# Designing an antibody against a clostridial eL8/eL30/eS12/Gadd45 domain

How can an antibody cover nonpolar side chains that lie among charged ones? Burying a phenylalanine is generally favorable, but taking water from a neighboring arginine is costly unless a polar partner replaces it. This is the problem posed by a largely helical site on the target, a ribosomal protein eL8/eL30/eS12/Gadd45 domain-containing protein from Clostridia. Every structure and outcome here is computed, and none comes from measurement.

Target sequence: MEIKNNTRLYGMLGFAMRAGRVIIGTEIVCSSMSRRGKDSPKLVLVSFTASAGTKKKVLTKSEFYHIDCIVIDIDSGELGRLLGKTYAPTVIAITDERFADEIKRAIGSDNQGGDQ

Starting antibody Fv: VH: DVQLQESGPSLVKPSQTLSLTCSVTGDLITDGFWSWIRKFPGNRLEYMGYVFPTGHTEYNPSLKSRISITRDTSKNQYYLDLNSVTTEDTATYYCANLWLDYWGQGTLVTVSA VL: DIVLTQSPATLSVTPGNSVSLSCRASQSVYDLLHWYQQKSHESPRLLIKYATELESGIPSRFSGSGSGTDFTLSINSVETEDFGMYFCQQSSWFLATFGGGTKLEIK

Here is the predicted structure of the unmutated complex.
């Protein structure tokens, strides 16, 4: 097992990826938002390094479909490495409610005291 | 509601393979994350490993050369195989979901000559 | 591995009195610590999740506190049905680990 970072968020993202519960890529995530059931996005994560246009597009579409969407303090290069990719995705989605809940808890813990 | 039930032998001889079955009702085996846990006579609990919906497995490193967790989706069951057992493998074996909020009743397996 | 150390190993109490059980982690597990009760011949039962959240259906005399490395399960006014084993469990790493347990028994 190669995930040795001490952050809860990094651990949960790796876990969700190995479980096959991550959709990767802006266009794929956006097109998936209209899905229903077990394959539908439950949480959308956007790297802070995503363009302003990408952030606005994804946040707006997530709000329309009532899907939680969070901009995370992980650059796209690091996000790609966590997911075992050779490219730098800026947008991903979690398709499992339990993983989504755990990831939201991890984000809330890491952002404690500094969040808006 | 999700229910889990262990079944298998209560007595296994040293050097043999311990094989257990977990029957799952109330959820599809392919939709969940399923694990095996055991409790030793001294009340020590050990998380043995689990299987993902993708079929990927992760095992406790202390068991990695001896353990196998498999599934039969047509029977909605998953299995534990533990090879080359010794008396130190005597324990109550539980099936459970990954999140440990659904547990089977447990089955005592004694390893003895 | 994250080691969870529970103390005391055995706690003898007269029904009606209150008790506190300790769980210490070898490194921070944040709030990813959960408490289970196990009575004789039963499977473990989740009591407290995420250090402080009472599981649905669990009596309000149970409460949890702590974060990081030091955690406490409190039982206010112990009842006869509360006797048994209590385990803490961490979920901050891919493989969960359990504490060694505290046996709560009648004095």
């Amino acid at each position: 097992m190669e995930i040795k970072n001490n952050t809860r968020l990094y651990g949960m993202l790796g876990f969700a990826m190995r479980a096959g519960r991550v959709i990767i890529g802006t266009e794929i995530v956006c097109s998936s938002m209209s899905r229903r059931g077990k394959d539908s996005p439950k949480l959308v994560l956007v790297s802070f390094t995503a363009s302003a246009g990408t952030k606005k597009k994804v946040l707006t579409k997530s709000e329309f479909y009532h899907i939680d969407c969070i901009v995370i303090d992980i650059d796209s290069g690091e996000l790609g490495r966590l997911l075992g990719k050779t490219y730098a995705p800026t947008v991903i989605a979690i398709t499992d409610e339990r993983f989504a809940d755990e990831i939201k808890r991890a984000i809330g813990s890491d952002n404690q005291g500094g969040d808006q | 509601d999700v229910q889990l039930q262990e079944s298998g032998p209560s007595l296994v001889k040293p050097s043999q393979t311990l094989s257990l079955t977990c029957s799952v009702t109330g959820d599809l085996i392919t939709d969940g994350f399923w694990s095996w846990i055991r409790k030793f006579p001294g009340n020590r609990l050990e998380y043995m490993g689990y299987v993902f919906p993708t079929g990927h497995t992760e095992y406790n490193p202390s068991l990695k050369s001896r353990i196998s967790i498999t599934r039969d989706t047509s029977k909605n069951q998953y299995y534990l195989d533990l090879n080359s057992v010794t008396t130190e493998d005597t324990a109550t074996y539980y099936c459970a979901n990954l999140w440990l909020d659904y547990w089977g009743q447990g089955t005592l397996v004694t390893v003895s000559a | 591995d994250i080691v969870l150390t529970q103390s005391p190993a055995t706690l003898s109490v007269t029904p009606g009195n209150s008790v506190s059980l300790s769980c210490r982690a070898s490194q921070s597990v944040y709030d990813l610590l959960h408490w289970y009760q196990q009575k004789s011949h039963e499977s473990p039962r989740l009591l407290i999740k995420y250090a402080t959240e009472l599981e649905s259906g669990i009596p309000s005399r149970f409460s949890g506190s702590g974060s990081g490395t030091d955690f406490t399960l409190s039982i206010n006014s112990v009842e006869t049905e509360d006797f048994g084993m209590y385990f803490c469990q961490q979920s901050s790493w891919f493989l969960a680990t359990f504490g060694g347990g505290t046996k709560l028994e009648i004095k």

Antibody residues are marked heavy or light and numbered sequentially along each chain.

## Heavy W99R + light Y50D

What happens when two aromatic residues become charged? Predicted binding diminishes sharply. Heavy Trp99 lies against target Arg98, Phe99 and Glu102, while light Tyr50 hydrogen-bonds to target Glu102 and rests on Arg105. The mutant cannot be placed reliably, perhaps because it lacks these broad rings.

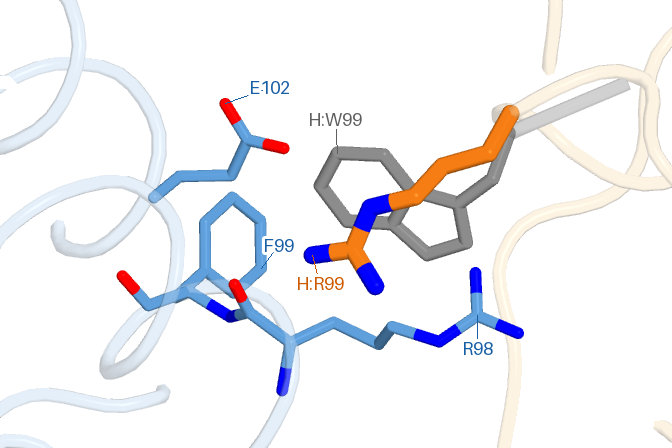
Heavy W99R overlaid on the earlier pose near target Arg98, Phe99 and Glu102, with the old side chain gray, the new one orange and target residues blue. These views use one predicted model apiece and draw its polar contacts as dashes; a bond that most other predictions lack is treated as absent in the text.

## Light L32E + E53W

How does the light chain fare with one glutamate added and another removed? The pair is predicted to be harmless but no better, and is not kept. Light Glu32 adds a salt bridge to leucine's packing against target Arg8, but sits near the like-charged target Glu102. Light Asp31 loses its own bridge to that arginine, and light Trp53 forfeits the bridge to target Arg105, so gains and losses may cancel.

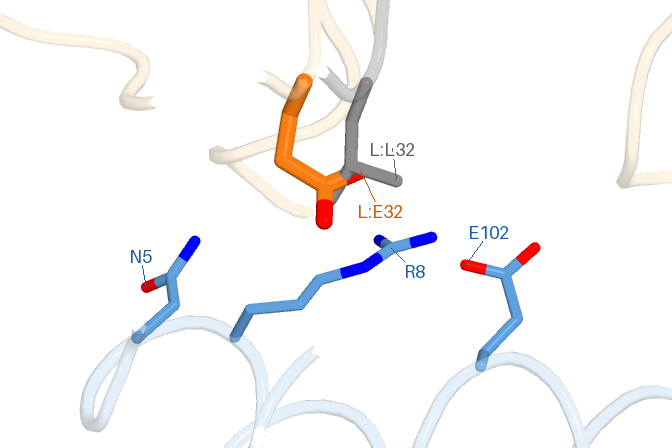
Light L32E beside target Asn5, Arg8 and Glu102.

## Heavy T54Y + L98P

What do a tyrosine in CDR-H2 and a proline in CDR-H3 do? Together they are predicted to be harmful. Heavy Thr54 originally touches target Ala19, and heavy Leu98 meets target Phe15. Extra bulk or a constrained backbone could disturb this fit, but the mutant's position is too uncertain to tell.

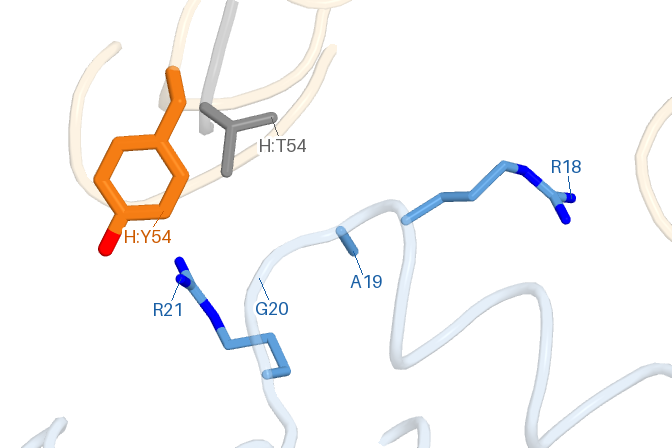
Heavy T54Y overlaid on the earlier pose near target Arg18 through Arg21.

## Heavy T54S + D101E

Do two conservative substitutions matter? These are predicted to diminish binding. Serine removes a methyl group beside target Ala19, and glutamate lengthens the side chain that pairs with target Arg98. No dependable pose emerges to show which matters.

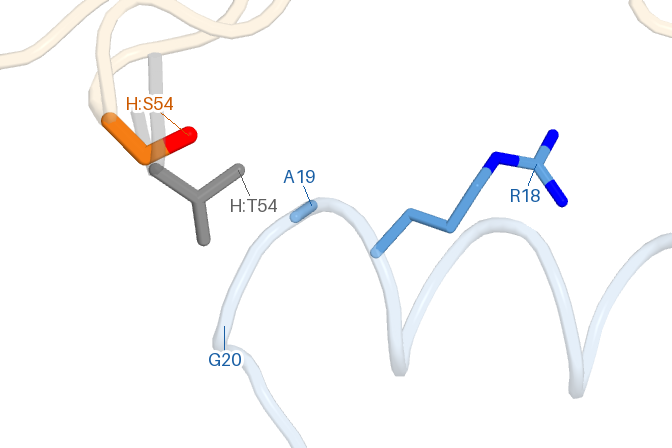
Heavy T54S beside target Arg18, Ala19 and Gly20.

## Heavy F33E + F52L

What if two phenylalanines become glutamate and leucine? The pair is predicted to boost binding greatly, making this the best design so far. In CDR-H1, heavy Phe33 lies against target Ala19, Arg21 and Phe99. Glutamate keeps the last contact and forms a salt bridge with the arginine, plausibly a better match despite nearby target Asp96.

Heavy Leu52 still covers target Phe15, Arg18 and Ala19. Heavy Pro53 switches from target Arg21 to Ala19, and heavy Glu58 loses its bridge to target Arg18. Neither substitution can be credited alone.

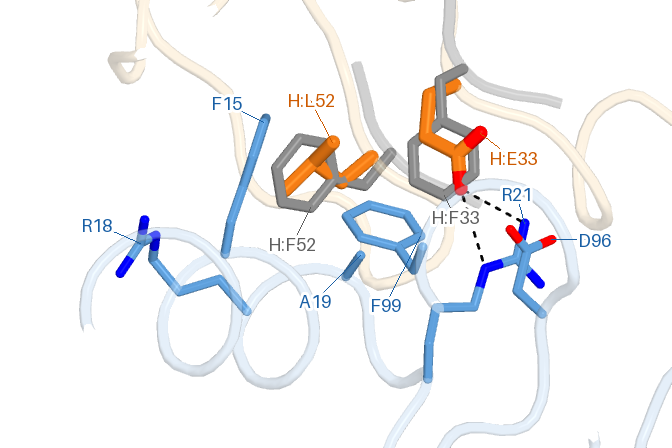
Heavy F33E + F52L among target Phe15, Arg18, Ala19, Arg21, Asp96 and Phe99.

## Heavy W99A + light Y50W

Suppose CDR-H3 loses a tryptophan and CDR-L2 gains one: what follows? The exchange is predicted to be very harmful, and leaves the pose unresolved. Alanine probably cannot span target Arg98, Phe99 and Glu102, and light Trp50 lacks the tyrosine hydroxyl suited to target Glu102.

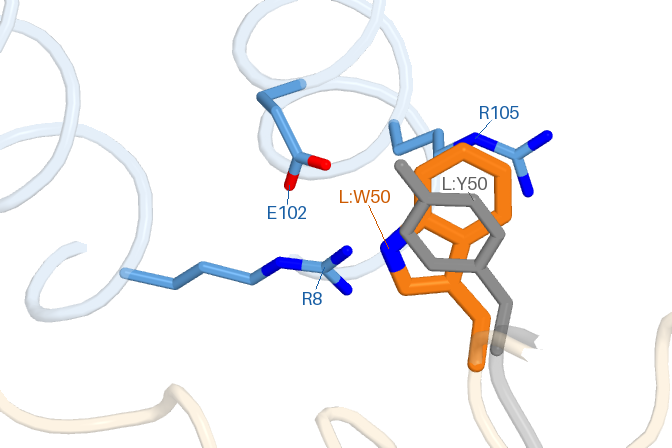
Light Y50W overlaid on the earlier pose near target Arg8, Glu102 and Arg105.

## Heavy L98M + light D31E

How do longer side chains of similar chemistry perform? They greatly diminish predicted binding. Heavy Met98 still meets target Phe15, but light Glu31 trades the salt bridge with target Arg8 for a hydrogen bond to target Ser109. The antibody shifts and light Tyr30 also leaves that arginine, suggesting that reach matters alongside charge.

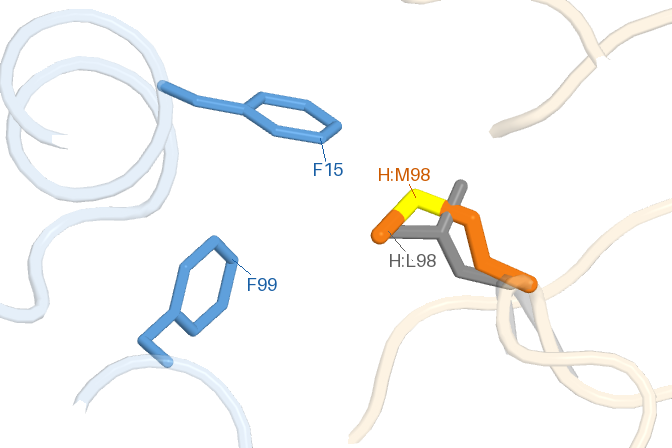
Heavy L98M beside target Phe15 and Phe99.

## Heavy L28S + H56N

What comes of serine in CDR-H1 and asparagine in CDR-H2? They are predicted to be helpful, and both carry forward. Where histidine simply rests against target Arg18, heavy Asn56 hydrogen-bonds to its backbone, and heavy Tyr50 gains a hydrogen bond to the same residue. These bonds may explain the gain, although heavy position 28, with no lasting contact before or after, could act indirectly.

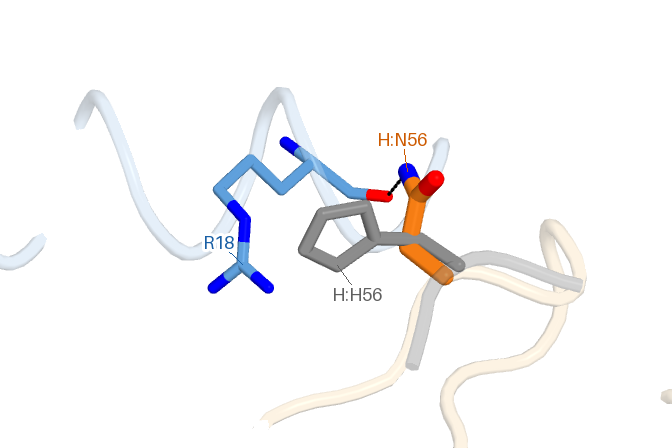
Heavy H56N beside target Arg18.

## Heavy N56Q + light L32N

Does lengthening one amide and introducing another change anything? Predicted binding is essentially unchanged, and neither is kept. Heavy Gln56 retains the backbone bond to target Arg18 and adds packing and another hydrogen bond there. Light Asn32 replaces packing against target Arg8 with a hydrogen bond. The new bonds may only repay the cost of shedding water.

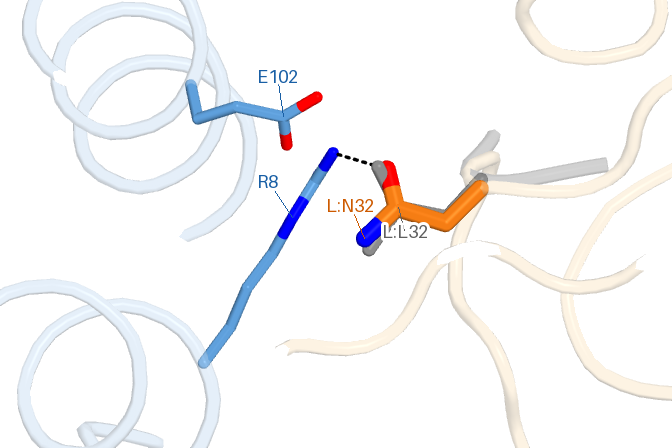
Light L32N near target Arg8 and Glu102.

## Light L32S + F94L

What about smaller residues in CDR-L1 and CDR-L3? This mutant is predicted to boost binding and becomes the best design so far. Light Ser32 hydrogen-bonds to target Arg8 in place of leucine's packing. Light Phe94 has by now lost its initial target contacts, and leucine makes no steady ones either. Asparagine at light position 32 also forms a hydrogen bond, without a net gain, so serine's size or the second substitution may contribute.

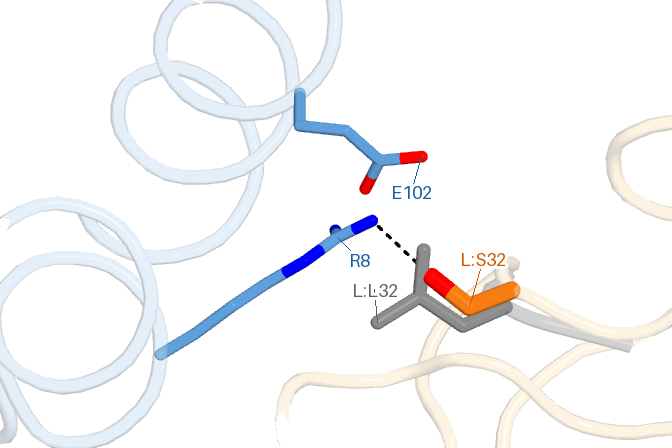
Light L32S near target Arg8 and Glu102.

## Heavy L52E + P53E

Do two more acids in CDR-H2 suit this arginine-rich site? They are predicted to be strongly harmful. Heavy Leu52 covers target Phe15, Arg18 and Ala19, with heavy Pro53 also on the alanine. The mutant has no trustworthy pose, but burying adjacent charges on this largely nonpolar patch is probably costly.

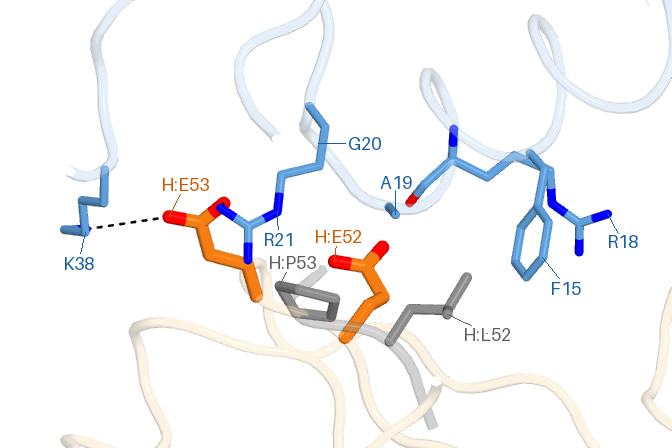
Heavy L52E + P53E near target Phe15, Arg18, Ala19 and Arg21.

## Heavy L52Y + light Y50H

How do tyrosine and histidine serve at these positions? Modelled binding diminishes steeply. Both keep their predecessors' contacts, but heavy Tyr50 and Asn56 lose their hydrogen bonds to target Arg18. The larger heavy Tyr52 may disrupt that network, though the histidine could share responsibility.

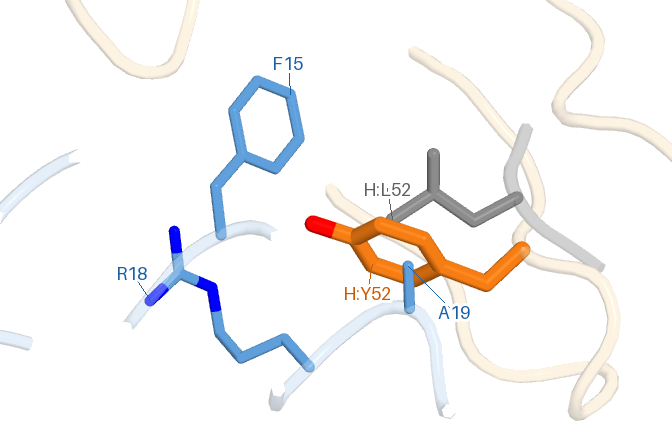
Heavy L52Y beside target Phe15, Arg18 and Ala19.

## Heavy G32E + light Y50A

What results from enlarging a glycine and trimming a tyrosine? The combination is predicted to be very harmful. Heavy position 32 only grazes target Arg21 either way. Light Ala50 loses the hydrogen bond and packing with target Glu102 and scarcely reaches target Arg105, while light Trp93 leaves target Arg8. The missing ring is a likely cause, though replacing glycine may also strain its loop.

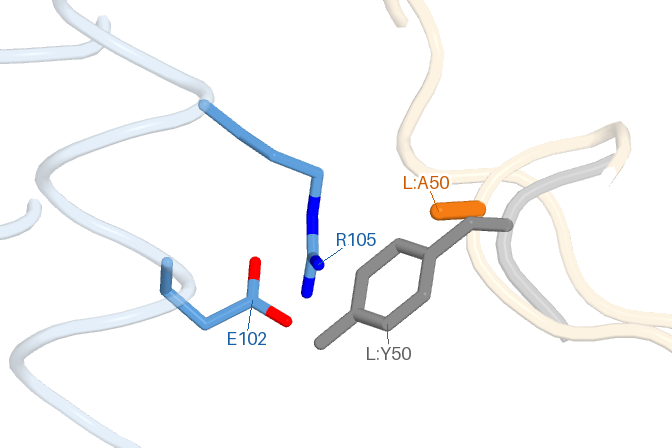
Light Y50A near target Glu102 and Arg105.

## Heavy E33R + L52T

What does a charge reversal paired with a threonine do? It is expected to diminish binding greatly. Heavy Arg33 would face target Arg21 with repulsion instead of a salt bridge, and heavy Thr52 offers target Phe15 less nonpolar surface. Both reasons are inferences, since the mutant's placement is uncertain.

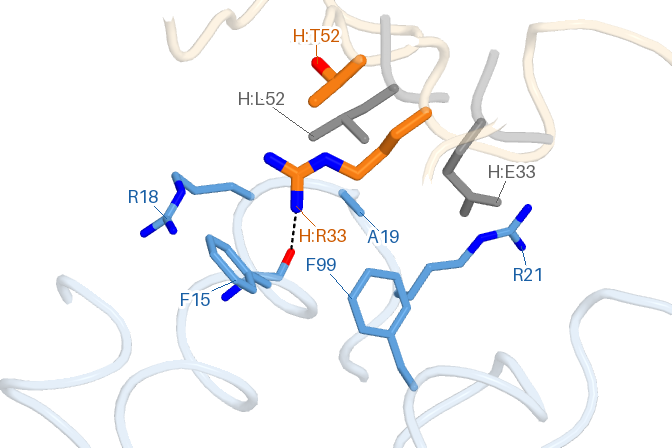
Heavy E33R + L52T near target Phe15, Arg18, Ala19, Arg21 and Phe99.

## Heavy T57E + light S32E

How does an extra glutamate on each chain fare? The predicted effect is strongly harmful. Heavy position 57 loses a marginal contact with target Arg18. Light Glu32 replaces serine's hydrogen bond with a salt bridge to target Arg8, but approaches target Glu102. Repulsion may contribute, yet the same glutamate appears in the harmless light L32E + E53W mutant, so the contacts do not fully explain the drop.

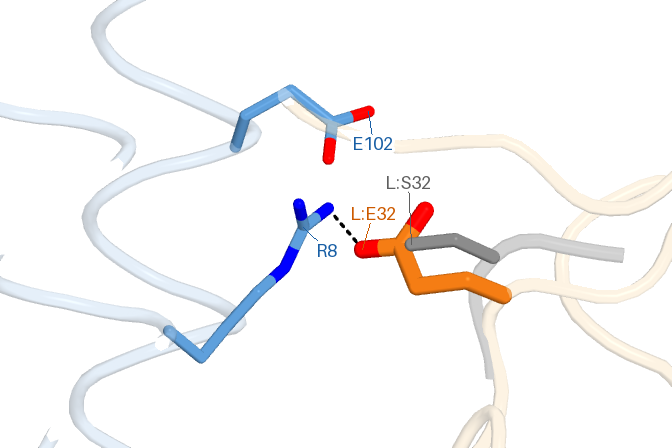
Light S32E near target Arg8 and Glu102.

## Heavy T54K + light Y30A

What happens with lysine in CDR-H2 and alanine in CDR-L1? Binding is predicted to diminish sharply. Heavy Lys54 touches target Gly20, giving up threonine's contact with target Ala19 and its bond to the backbone of target Arg18. Light Ala30 hardly reaches target Arg8, where the tyrosine rested. Heavy Tyr50 and light Asp31 also lose their bonds to these arginines, suggesting damage on both sides of the interface.

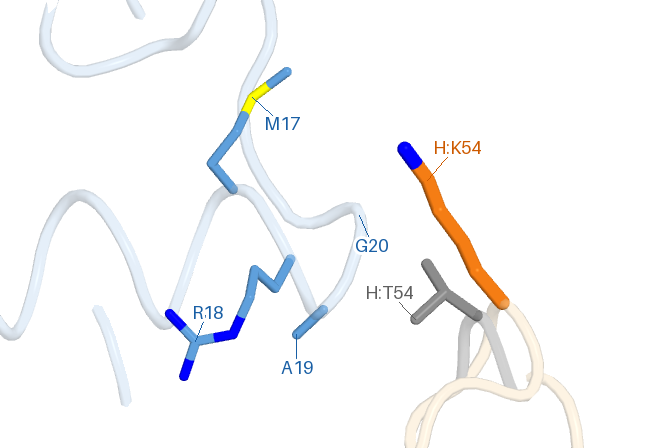
Heavy T54K beside target Met17 through Gly20.

## What this target wants from a binder

The best design overall carries heavy L28S + F33E + F52L + H56N and light L32S + F94L, and is predicted to bind far better than the starting antibody.

Final sequence: VH: DVQLQESGPSLVKPSQTLSLTCSVTGDSITDGEWSWIRKFPGNRLEYMGYVLPTGNTEYNPSLKSRISITRDTSKNQYYLDLNSVTTEDTATYYCANLWLDYWGQGTLVTVSA VL: DIVLTQSPATLSVTPGNSVSLSCRASQSVYDSLHWYQQKSHESPRLLIKYATELESGIPSRFSGSGSGTDFTLSINSVETEDFGMYFCQQSSWLLATFGGGTKLEIK

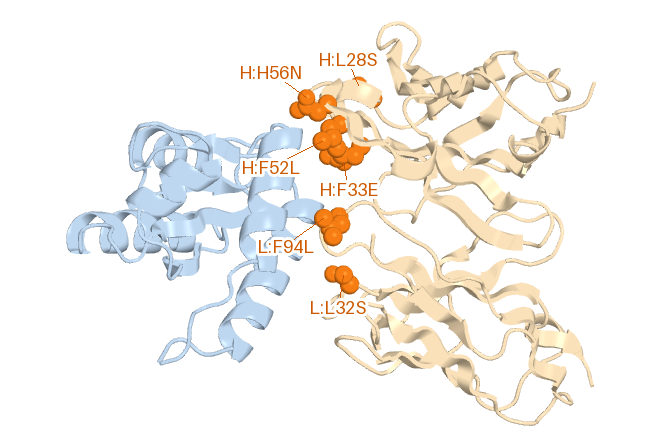
The final complex, with the target pale blue, the antibody pale orange and side chains that differ from the start as orange spheres.

The predictions favor nonpolar cover for target Phe15 and Ala19, supplied by heavy Tyr50, Leu52, Pro53 and Leu98. They also favor broad rings: heavy Trp99 over target Arg98, Phe99 and Glu102, and light Tyr50 against target Glu102 and Arg105. Light Tyr30 and Trp93 add packing around target Arg8.

The target's arginines are best served in these models by well-placed polar partners. Heavy Glu33 pairs with target Arg21, heavy Asp101 with target Arg98, light Asp31 with target Arg8 and Arg105, and light Glu53 with target Arg105. Neutral hydrogen bonds join heavy Tyr50, Thr54 and Asn56 to target Arg18, and the small light Ser32 to target Arg8.

The predictions disfavor replacing heavy Trp99 or light Tyr50, placing acids over the nonpolar patch, adding positive charge near the target's arginines, and lengthening the bridging aspartates. Because every mutant carries two substitutions, these preferences for individual positions remain inferences.